Biochemist: The target is a helix-turn-helix domain-containing protein from Bacillota, possibly just one domain of it, and the binder is a nanobody.

Target: MSTCELECNGKSIHLAYKEFEIMKLLMYHPKILTSKEELINSVWGNDSEAIDNNVEAYISFLRKKLLFLKSKVTIKVIRKVGYHLEYSDA

Starting nanobody: QVQLVESGGGLVRPGGSLRLSCAASGSISGLFAIGWYRQAPGKQRELVARIFRWDLILYADSVKGRFTISRDNAKNAVYLQMNSLKPEDTAVYYCNAVSDDSAYPQYWGQGTQVTVSS

A model of the two together, with the target as the first chain:
Amino acid sequence: MSTCELECNGKSIHLAYKEFEIMKLLMYHPKILTSKEELINSVWGNDSEAIDNNVEAYISFLRKKLLFLKSKVTIKVIRKVGYHLEYSDA
Amino acid sequence: QVQLVESGGGLVRPGGSLRLSCAASGSISGLFAIGWYRQAPGKQRELVARIFRWDLILYADSVKGRFTISRDNAKNAVYLQMNSLKPEDTAVYYCNAVSDDSAYPQYWGQGTQVTVSS
């Protein structure tokens, strides 16, 4: 299965498999919110042990990596609704 | 709507280079992201590289260090420089654009064949 590297501002950082899968889903429709349930089903599949805390942990890992890169792309949460990609004004 | 046209594919020996181009009919500077996917026969389409409007770049690990994506907003084009090509890079390469318009979130080119063979 594929993994990836993100590059920005002369820096790069590796995304683990589940981090990459989450980013792929969020990038698919950047303005459409992706629910925790959708992330669980798409990234973990039928793993009944996956829960909201798993999603939150990986979102936290991704946010830290985006901050390291000083990226203008961020992950926004709308509580009880889901996640989407957002960017900061220049 | 945006139309995407790829070019630059062809037959090349292992270790060789190709440069793919993607020309867009609409402005690419306003798109959320634009990049390249590839699909080998019998395989799922996979993301190769993507450049976001804000200079964030994503490379699949299988191509990092060998492929470079770049954008020229004045020419309204995106390029994929492919160096050190391997037989496993053989695929149809597709240009893909992602917009933040929820009615038309994605656009795809028709594809260009890349064949890496001895």

Where do they meet?

Structural biologist: On a surface where the target helix bearing Phe20, Met27 and Tyr28 meets strands carrying Leu6, Val73 and Tyr87, beside a loop from His29 to Ile32. Numbering is sequential along each chain, without an antibody scheme. All structures and effects here are computed, not measured, and each mutant is judged by its predicted interface against the current lead.

Biochemist: Begin with the nanobody's leucine 56 to tyrosine and isoleucine 57 to tyrosine in CDR2, plus proline 105 to alanine in CDR3.

Structural biologist: Leu56 rests on target Val73, Ile57 pairs backbones with target Glu7, and Pro105 touches target His29. This mutant is predicted to bind far more weakly. No reliable arrangement emerges, and the three mutations cannot be separated.

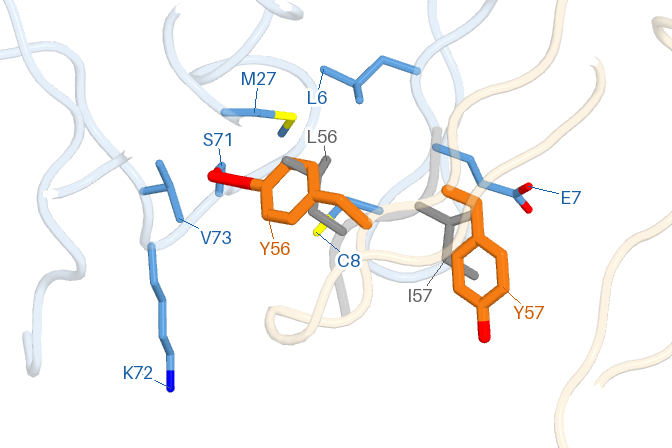
Tyrosines replacing Leu56 and Ile57 near target Glu7 and Val73, with old side chains gray, new ones orange and target residues blue. Each close-up shows one of several predicted models, with close polar atoms joined by dashes; the discussion ignores those that don't recur across predictions.

Biochemist: What about leucine 58 to phenylalanine, in CDR2?

Structural biologist: Leu58 lies against the target's Cys4, Leu6, Phe20 and Met27. The swap is predicted to weaken binding. Phenylalanine keeps the same partners, so the contacts leave the loss unexplained.

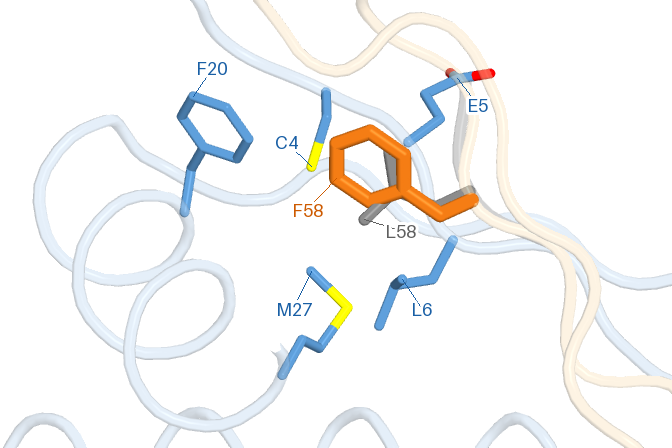
Leucine 58 to phenylalanine, with target Leu6, Phe20 and Met27.

Biochemist: And glutamine 106 to tyrosine, in CDR3?

Structural biologist: Gln106 leans on target Tyr28 and hydrogen-bonds to its backbone. Predicted binding is worse. Tyrosine stays against Tyr28 but bonds to target His29 instead, while nanobody Arg53 leaves target Tyr87, perhaps a poor trade.

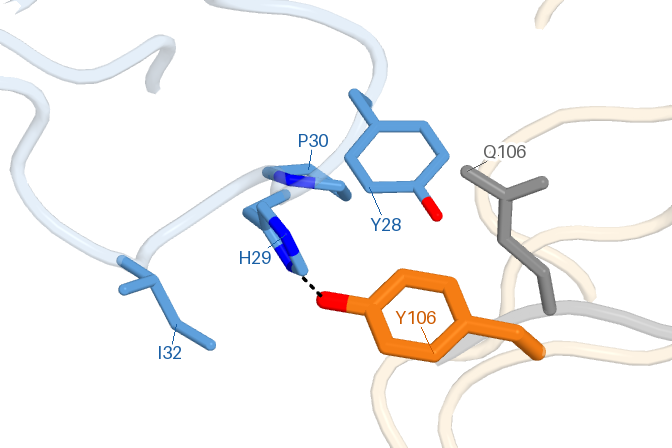
Glutamine 106 to tyrosine, beside target Tyr28 and His29.

Biochemist: Suppose we combine tryptophan 54 to valine, leucine 56 to serine and proline 105 to threonine.

Structural biologist: Trp54, in CDR2, covers target Lys72, Val73 and Tyr87; the others touch Val73 and His29 respectively. Together they are predicted to diminish binding sharply, leaving the docking uncertain. Lost nonpolar surface may contribute.

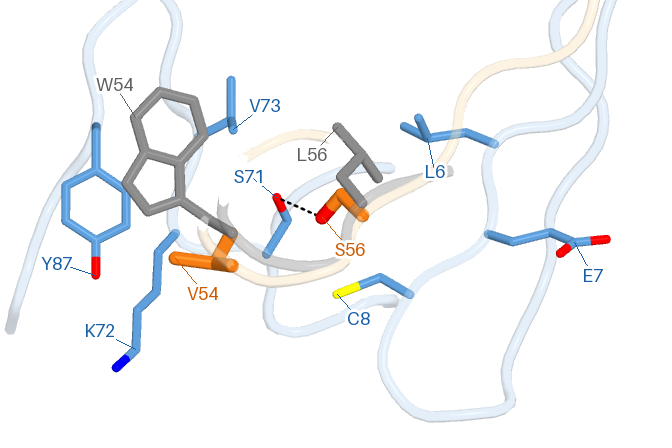
Valine replacing Trp54 and serine replacing Leu56, near target Val73 and Tyr87.

Biochemist: How does isoleucine 57 to histidine fare?

Structural biologist: Ile57 holds target Glu7 through its backbone. Histidine is predicted to bind much worse. That pairing survives, and nanobody Asp100 leaves target Lys31 while contacts form elsewhere, including nanobody Arg50 with the Met27 backbone. None of this clearly explains the drop.

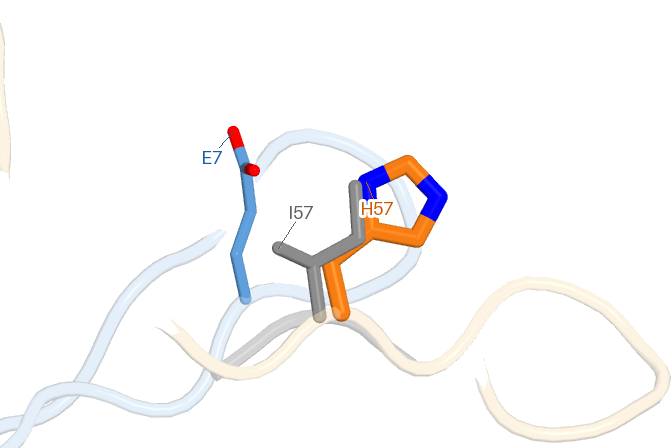
Isoleucine 57 to histidine, next to target Glu7.

Biochemist: Proline 105 to isoleucine?

Structural biologist: Pro105 sits against target His29. The mutation is predicted to weaken binding greatly, with no dependable placement. Proline restricts its own backbone, so CDR3 may rely on it for shape.

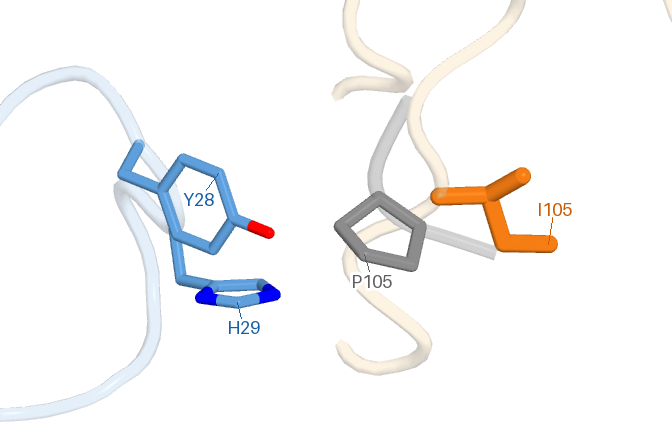
Proline 105 to isoleucine, overlaid on the earlier pose near target Tyr28 and His29.

Biochemist: What does leucine 56 to alanine do?

Structural biologist: Leu56 contacts target Val73. With alanine, the nanobody is predicted to bind far more weakly and finds no convincing position. A methyl group probably cannot fill the hydrophobic space that leucine reaches.

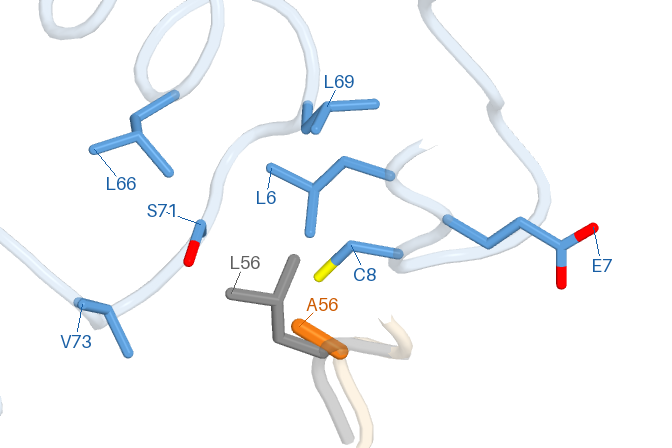
Leucine 56 to alanine, among target Leu6, Leu66 and Val73.

Biochemist: And leucine 56 to alanine with isoleucine 57 to valine and, in CDR3, aspartate 100 to glutamate?

Structural biologist: The originals meet target Val73, Glu7 and Lys31, respectively. Again, predicted binding is much worse and the complex uncertain. Alanine does that alone, so we learn little about the two conservative mutations.

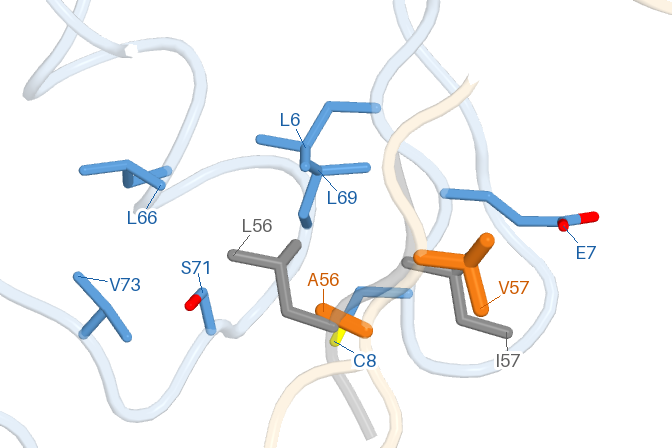
Alanine replacing Leu56 and valine replacing Ile57, near target Glu7 and Val73.

Biochemist: How about valine 98 to serine, in CDR3?

Structural biologist: Val98 nestles against target Pro30. Serine is predicted to diminish binding severely, and the docking becomes unreliable. A small polar group is presumably a poor partner for proline's nonpolar ring.

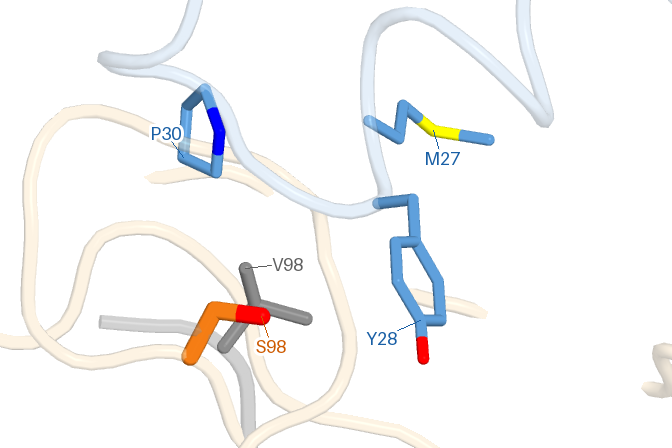
Valine 98 to serine, overlaid on the earlier pose beside target Pro30.

Biochemist: Take aspartate 55 to serine, leucine 58 to histidine and aspartate 100 to glycine.

Structural biologist: Asp55, in CDR2, only grazes target Glu7 and Cys8; Leu58 occupies the patch around Phe20, and Asp100 touches Lys31. The trio is predicted to bind far worse, without a trustworthy arrangement. Polar histidine on a greasy patch is one suspect, but it isn't isolated.

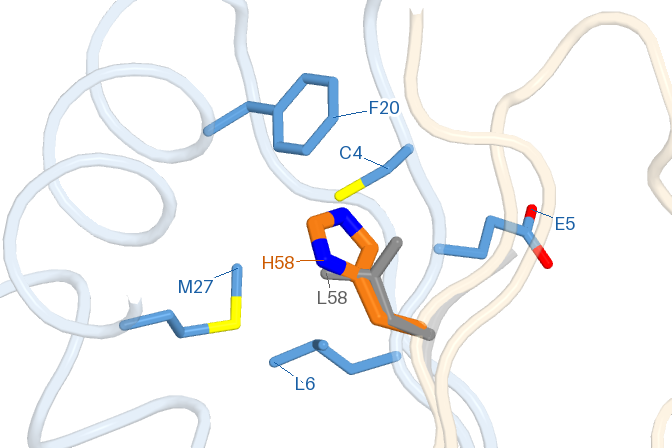
Leucine 58 to histidine, overlaid on the earlier pose near target Leu6, Phe20 and Met27.

Biochemist: What happens with proline 105 to phenylalanine?

Structural biologist: The proline lies on target His29. Phenylalanine is predicted to weaken binding greatly, and no clear docking remains. Neither this ring nor isoleucine substitutes, which suggests that proline's geometry matters beyond its hydrophobicity.

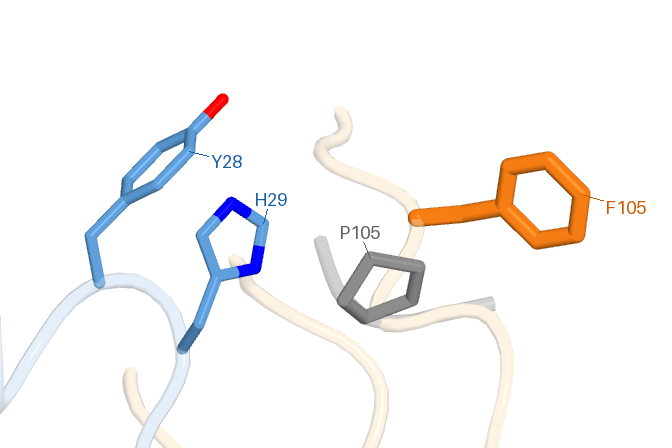
Proline 105 to phenylalanine, by target Tyr28 and His29.

Biochemist: And aspartate 55 to asparagine, isoleucine 57 to arginine and glutamine 106 to proline?

Structural biologist: Asp55 skims target Glu7 and Cys8, Ile57 pairs with Glu7, and Gln106 bonds to Tyr28. Predicted binding is essentially unchanged, so the starting nanobody remains the current lead. Asn55 stays peripheral, Arg57 keeps the backbone pairing, and Pro106 touches target His29. Nanobody Phe32 and Leu56 gain contacts while Asp100 leaves Lys31, so gains and losses may cancel.

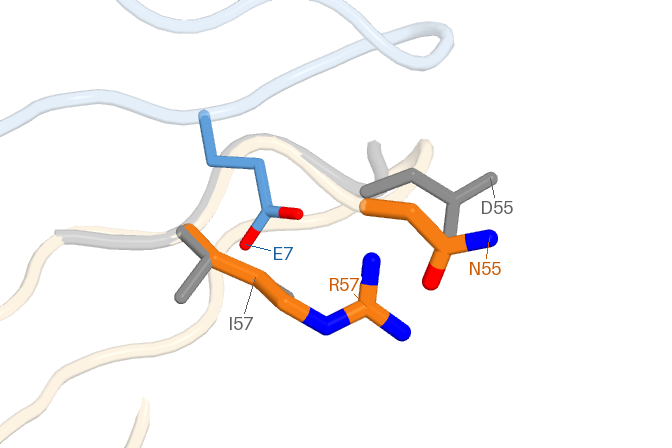
Asparagine replacing Asp55 and arginine replacing Ile57, near target Glu7.

Biochemist: Serine 102 to glutamate, in CDR3?

Structural biologist: Ser102 just brushes target Ile32. This mutant is predicted to bind much more weakly, with no secure placement. So slight a contact doesn't explain that, though another negative charge after the nanobody's Asp100 and Asp101 might disturb the loop.

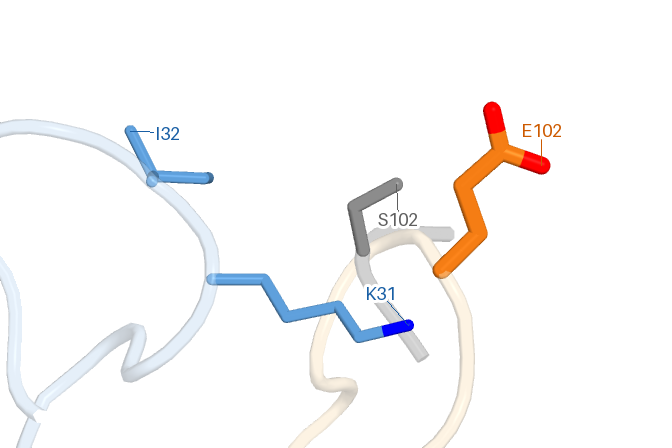
Serine 102 to glutamate, overlaid on the earlier pose near target Lys31 and Ile32.

Biochemist: What about tryptophan 54 to aspartate, leucine 58 to phenylalanine and glutamine 106 to tyrosine together?

Structural biologist: Trp54 covers target Lys72, Val73 and Tyr87, Leu58 sits on the Phe20 patch, and Gln106 holds Tyr28. The combination is predicted to bind more tightly and becomes the current lead, carrying all three mutations forward.

The nanobody shifts. Asp54 hydrogen-bonds to target Ser71 and the Lys72 backbone, Phe58 leaves Cys4 and reaches Met23 and Lys24, and Tyr106 bonds to the backbone of Lys31 and Ile32. Nanobody Tyr37 now bonds to the Tyr28 backbone, while backbone pairings with target Thr3 and Glu5 disappear. Each aromatic mutation alone is predicted to weaken binding, so they may suit only the shifted pose. Aspartate isn't tried alone and cannot take sole credit.

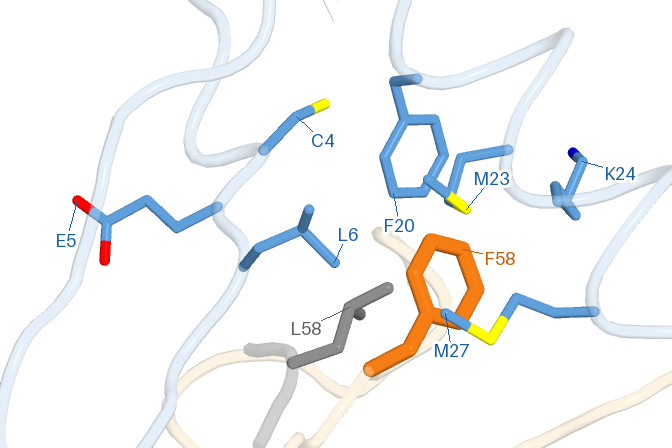
Leucine 58 to phenylalanine, with target Phe20, Met23, Lys24 and Met27.

Biochemist: From there, tyrosine 106 to phenylalanine?

Structural biologist: Tyr106 lies along target His29, Lys31 and Ile32, bonding to the backbone of the latter two. Removing its hydroxyl is predicted to diminish binding. The ring still touches His29 and Ile32, but the hydrogen bonds vanish, as does a salt bridge from nanobody Lys64 to target Glu5. The hydroxyl probably anchors it to this loop.

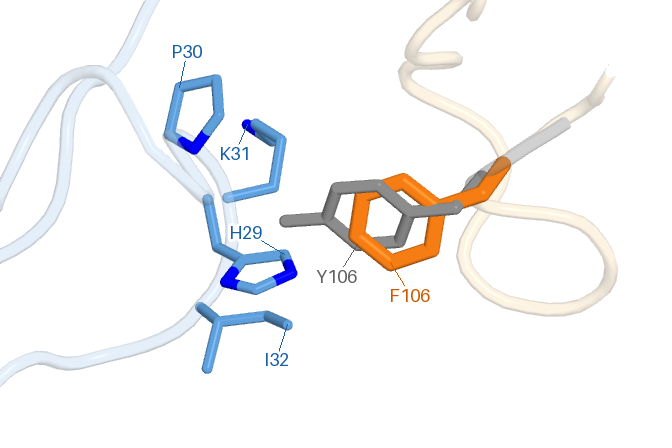
Tyrosine 106 to phenylalanine, beside target His29, Lys31 and Ile32.

Biochemist: Consider aspartate 55 to alanine, isoleucine 57 to alanine and phenylalanine 58 to aspartate.

Structural biologist: Asp55 is at the fringe near target Glu7 to Asn9, Ile57 pairs with Glu7, and Phe58 lies among Leu6, Phe20, Met23, Lys24 and Met27. Predicted binding is far weaker and the docking doubtful. Burying a charge in that largely hydrophobic patch is likely costly, though the alanines may contribute.

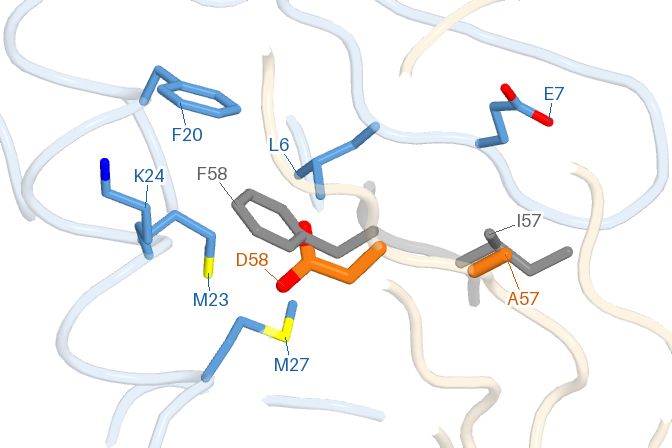
Alanine replacing Ile57 and aspartate replacing Phe58, overlaid on the earlier pose near target Glu7, Phe20 and Met27.

Biochemist: And phenylalanine 52 to methionine, leucine 56 to serine and phenylalanine 58 to tyrosine?

Structural biologist: Phe52, in CDR2, touches target Met27, Val73 and Leu85. Leu56 now sits among Leu6, Cys8, Leu66, Ser71 and Val73, and Phe58 fills the Phe20 patch. The mutant is predicted to bind much worse, with no credible arrangement. Serine could leave Leu56's pocket underfilled, echoing alanine, but blame cannot be assigned.

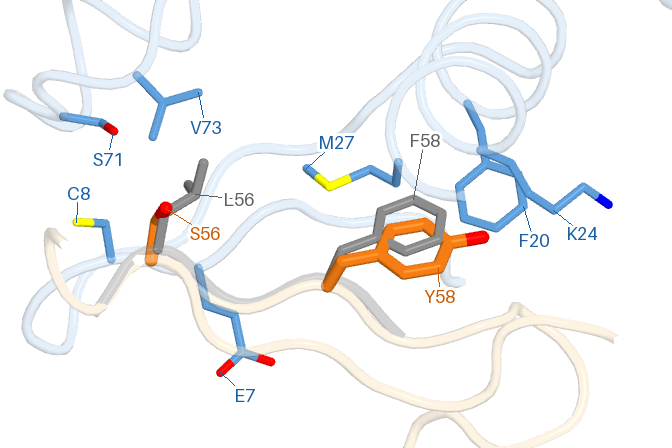
Serine replacing Leu56 and tyrosine replacing Phe58, overlaid on the earlier pose near target Phe20, Met27 and Val73.

Biochemist: How does aspartate 54 to histidine compare?

Structural biologist: Asp54 hydrogen-bonds to target Ser71, Tyr87 and the Lys72 backbone. Histidine is predicted to weaken binding sharply. It rests on Lys72 and Tyr87 without those bonds, and nanobody Phe58 loses target Leu6. In this pose, the spot seems to suit a compact hydrogen-bond acceptor.

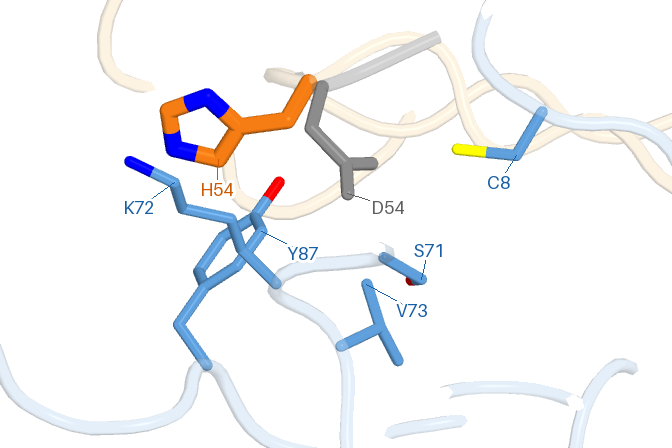
Aspartate 54 to histidine, near target Ser71, Lys72 and Tyr87.

Biochemist: What about phenylalanine 52 to threonine?

Structural biologist: Phe52 spans target Met27, Val73 and Leu85. Threonine is predicted to boost binding, and this mutant becomes the current lead. Thr52 keeps only Val73, but nanobody Arg50 and Leu56 now press on Met27. The smaller side chain may let its neighbors settle closer.

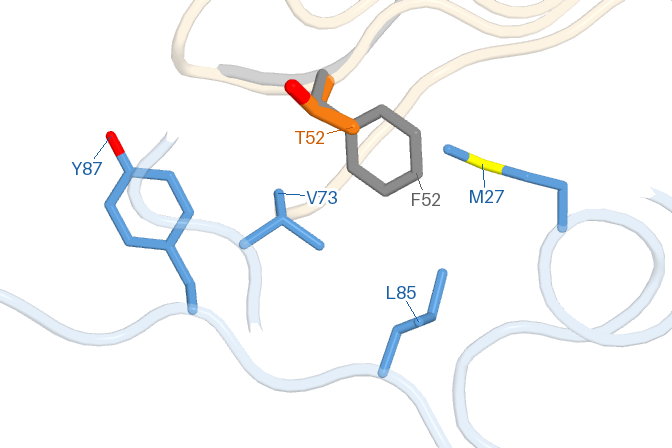
Phenylalanine 52 to threonine, with target Met27, Val73 and Leu85.

Biochemist: Which design is best overall?

Structural biologist: That one, carrying Thr52, Asp54, Phe58 and Tyr106. It is predicted to bind far more tightly than the starting nanobody, with a confidently modelled interface.

Final nanobody: QVQLVESGGGLVRPGGSLRLSCAASGSISGLFAIGWYRQAPGKQRELVARITRDDLIFYADSVKGRFTISRDNAKNAVYLQMNSLKPEDTAVYYCNAVSDDSAYPYYWGQGTQVTVSS

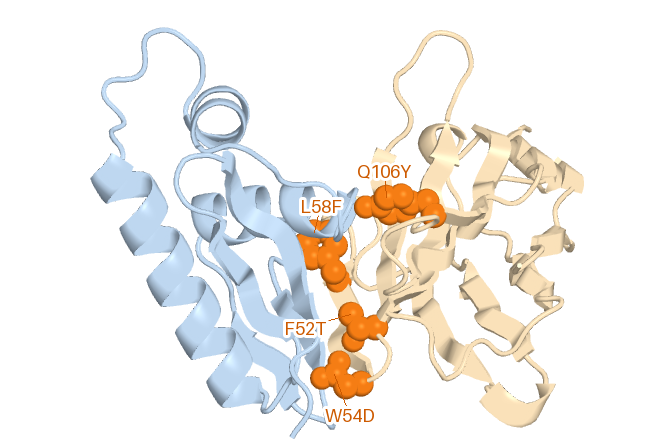
The whole final complex, target pale blue and nanobody pale orange, with side chains differing from the start as orange spheres.

Biochemist: So what does this target want from a binder?

Structural biologist: The predictions favor a hydrophobic center with hydrogen bonds around it. Nanobody Leu56 fills the pocket by target Leu6, Leu66 and Val73, Phe58 covers the helix around Phe20, and a small threonine at 52 seems to leave room around Met27. Nanobody Val98 rests on target Pro30, and Phe32 reaches from Pro30 to Tyr87.

At the edges, they favor aspartate at 54 for target Ser71 and Lys72, tyrosine at 106 for the Lys31 and Ile32 backbone, and backbone pairing between position 57 and target Glu7. Salt bridges from nanobody Lys64 to Glu5 and Glu7, and from Asp100 to Lys31, complete the rim.

They argue against shrinking Leu56, replacing Pro105, or placing serine at 98, glutamate at 102, or histidine at 54 or 57. Polar residues at 58 look unfavorable too, though only tried in combinations. And they favor Phe58 and Tyr106 together with Asp54, since either aromatic alone is predicted to bind worse.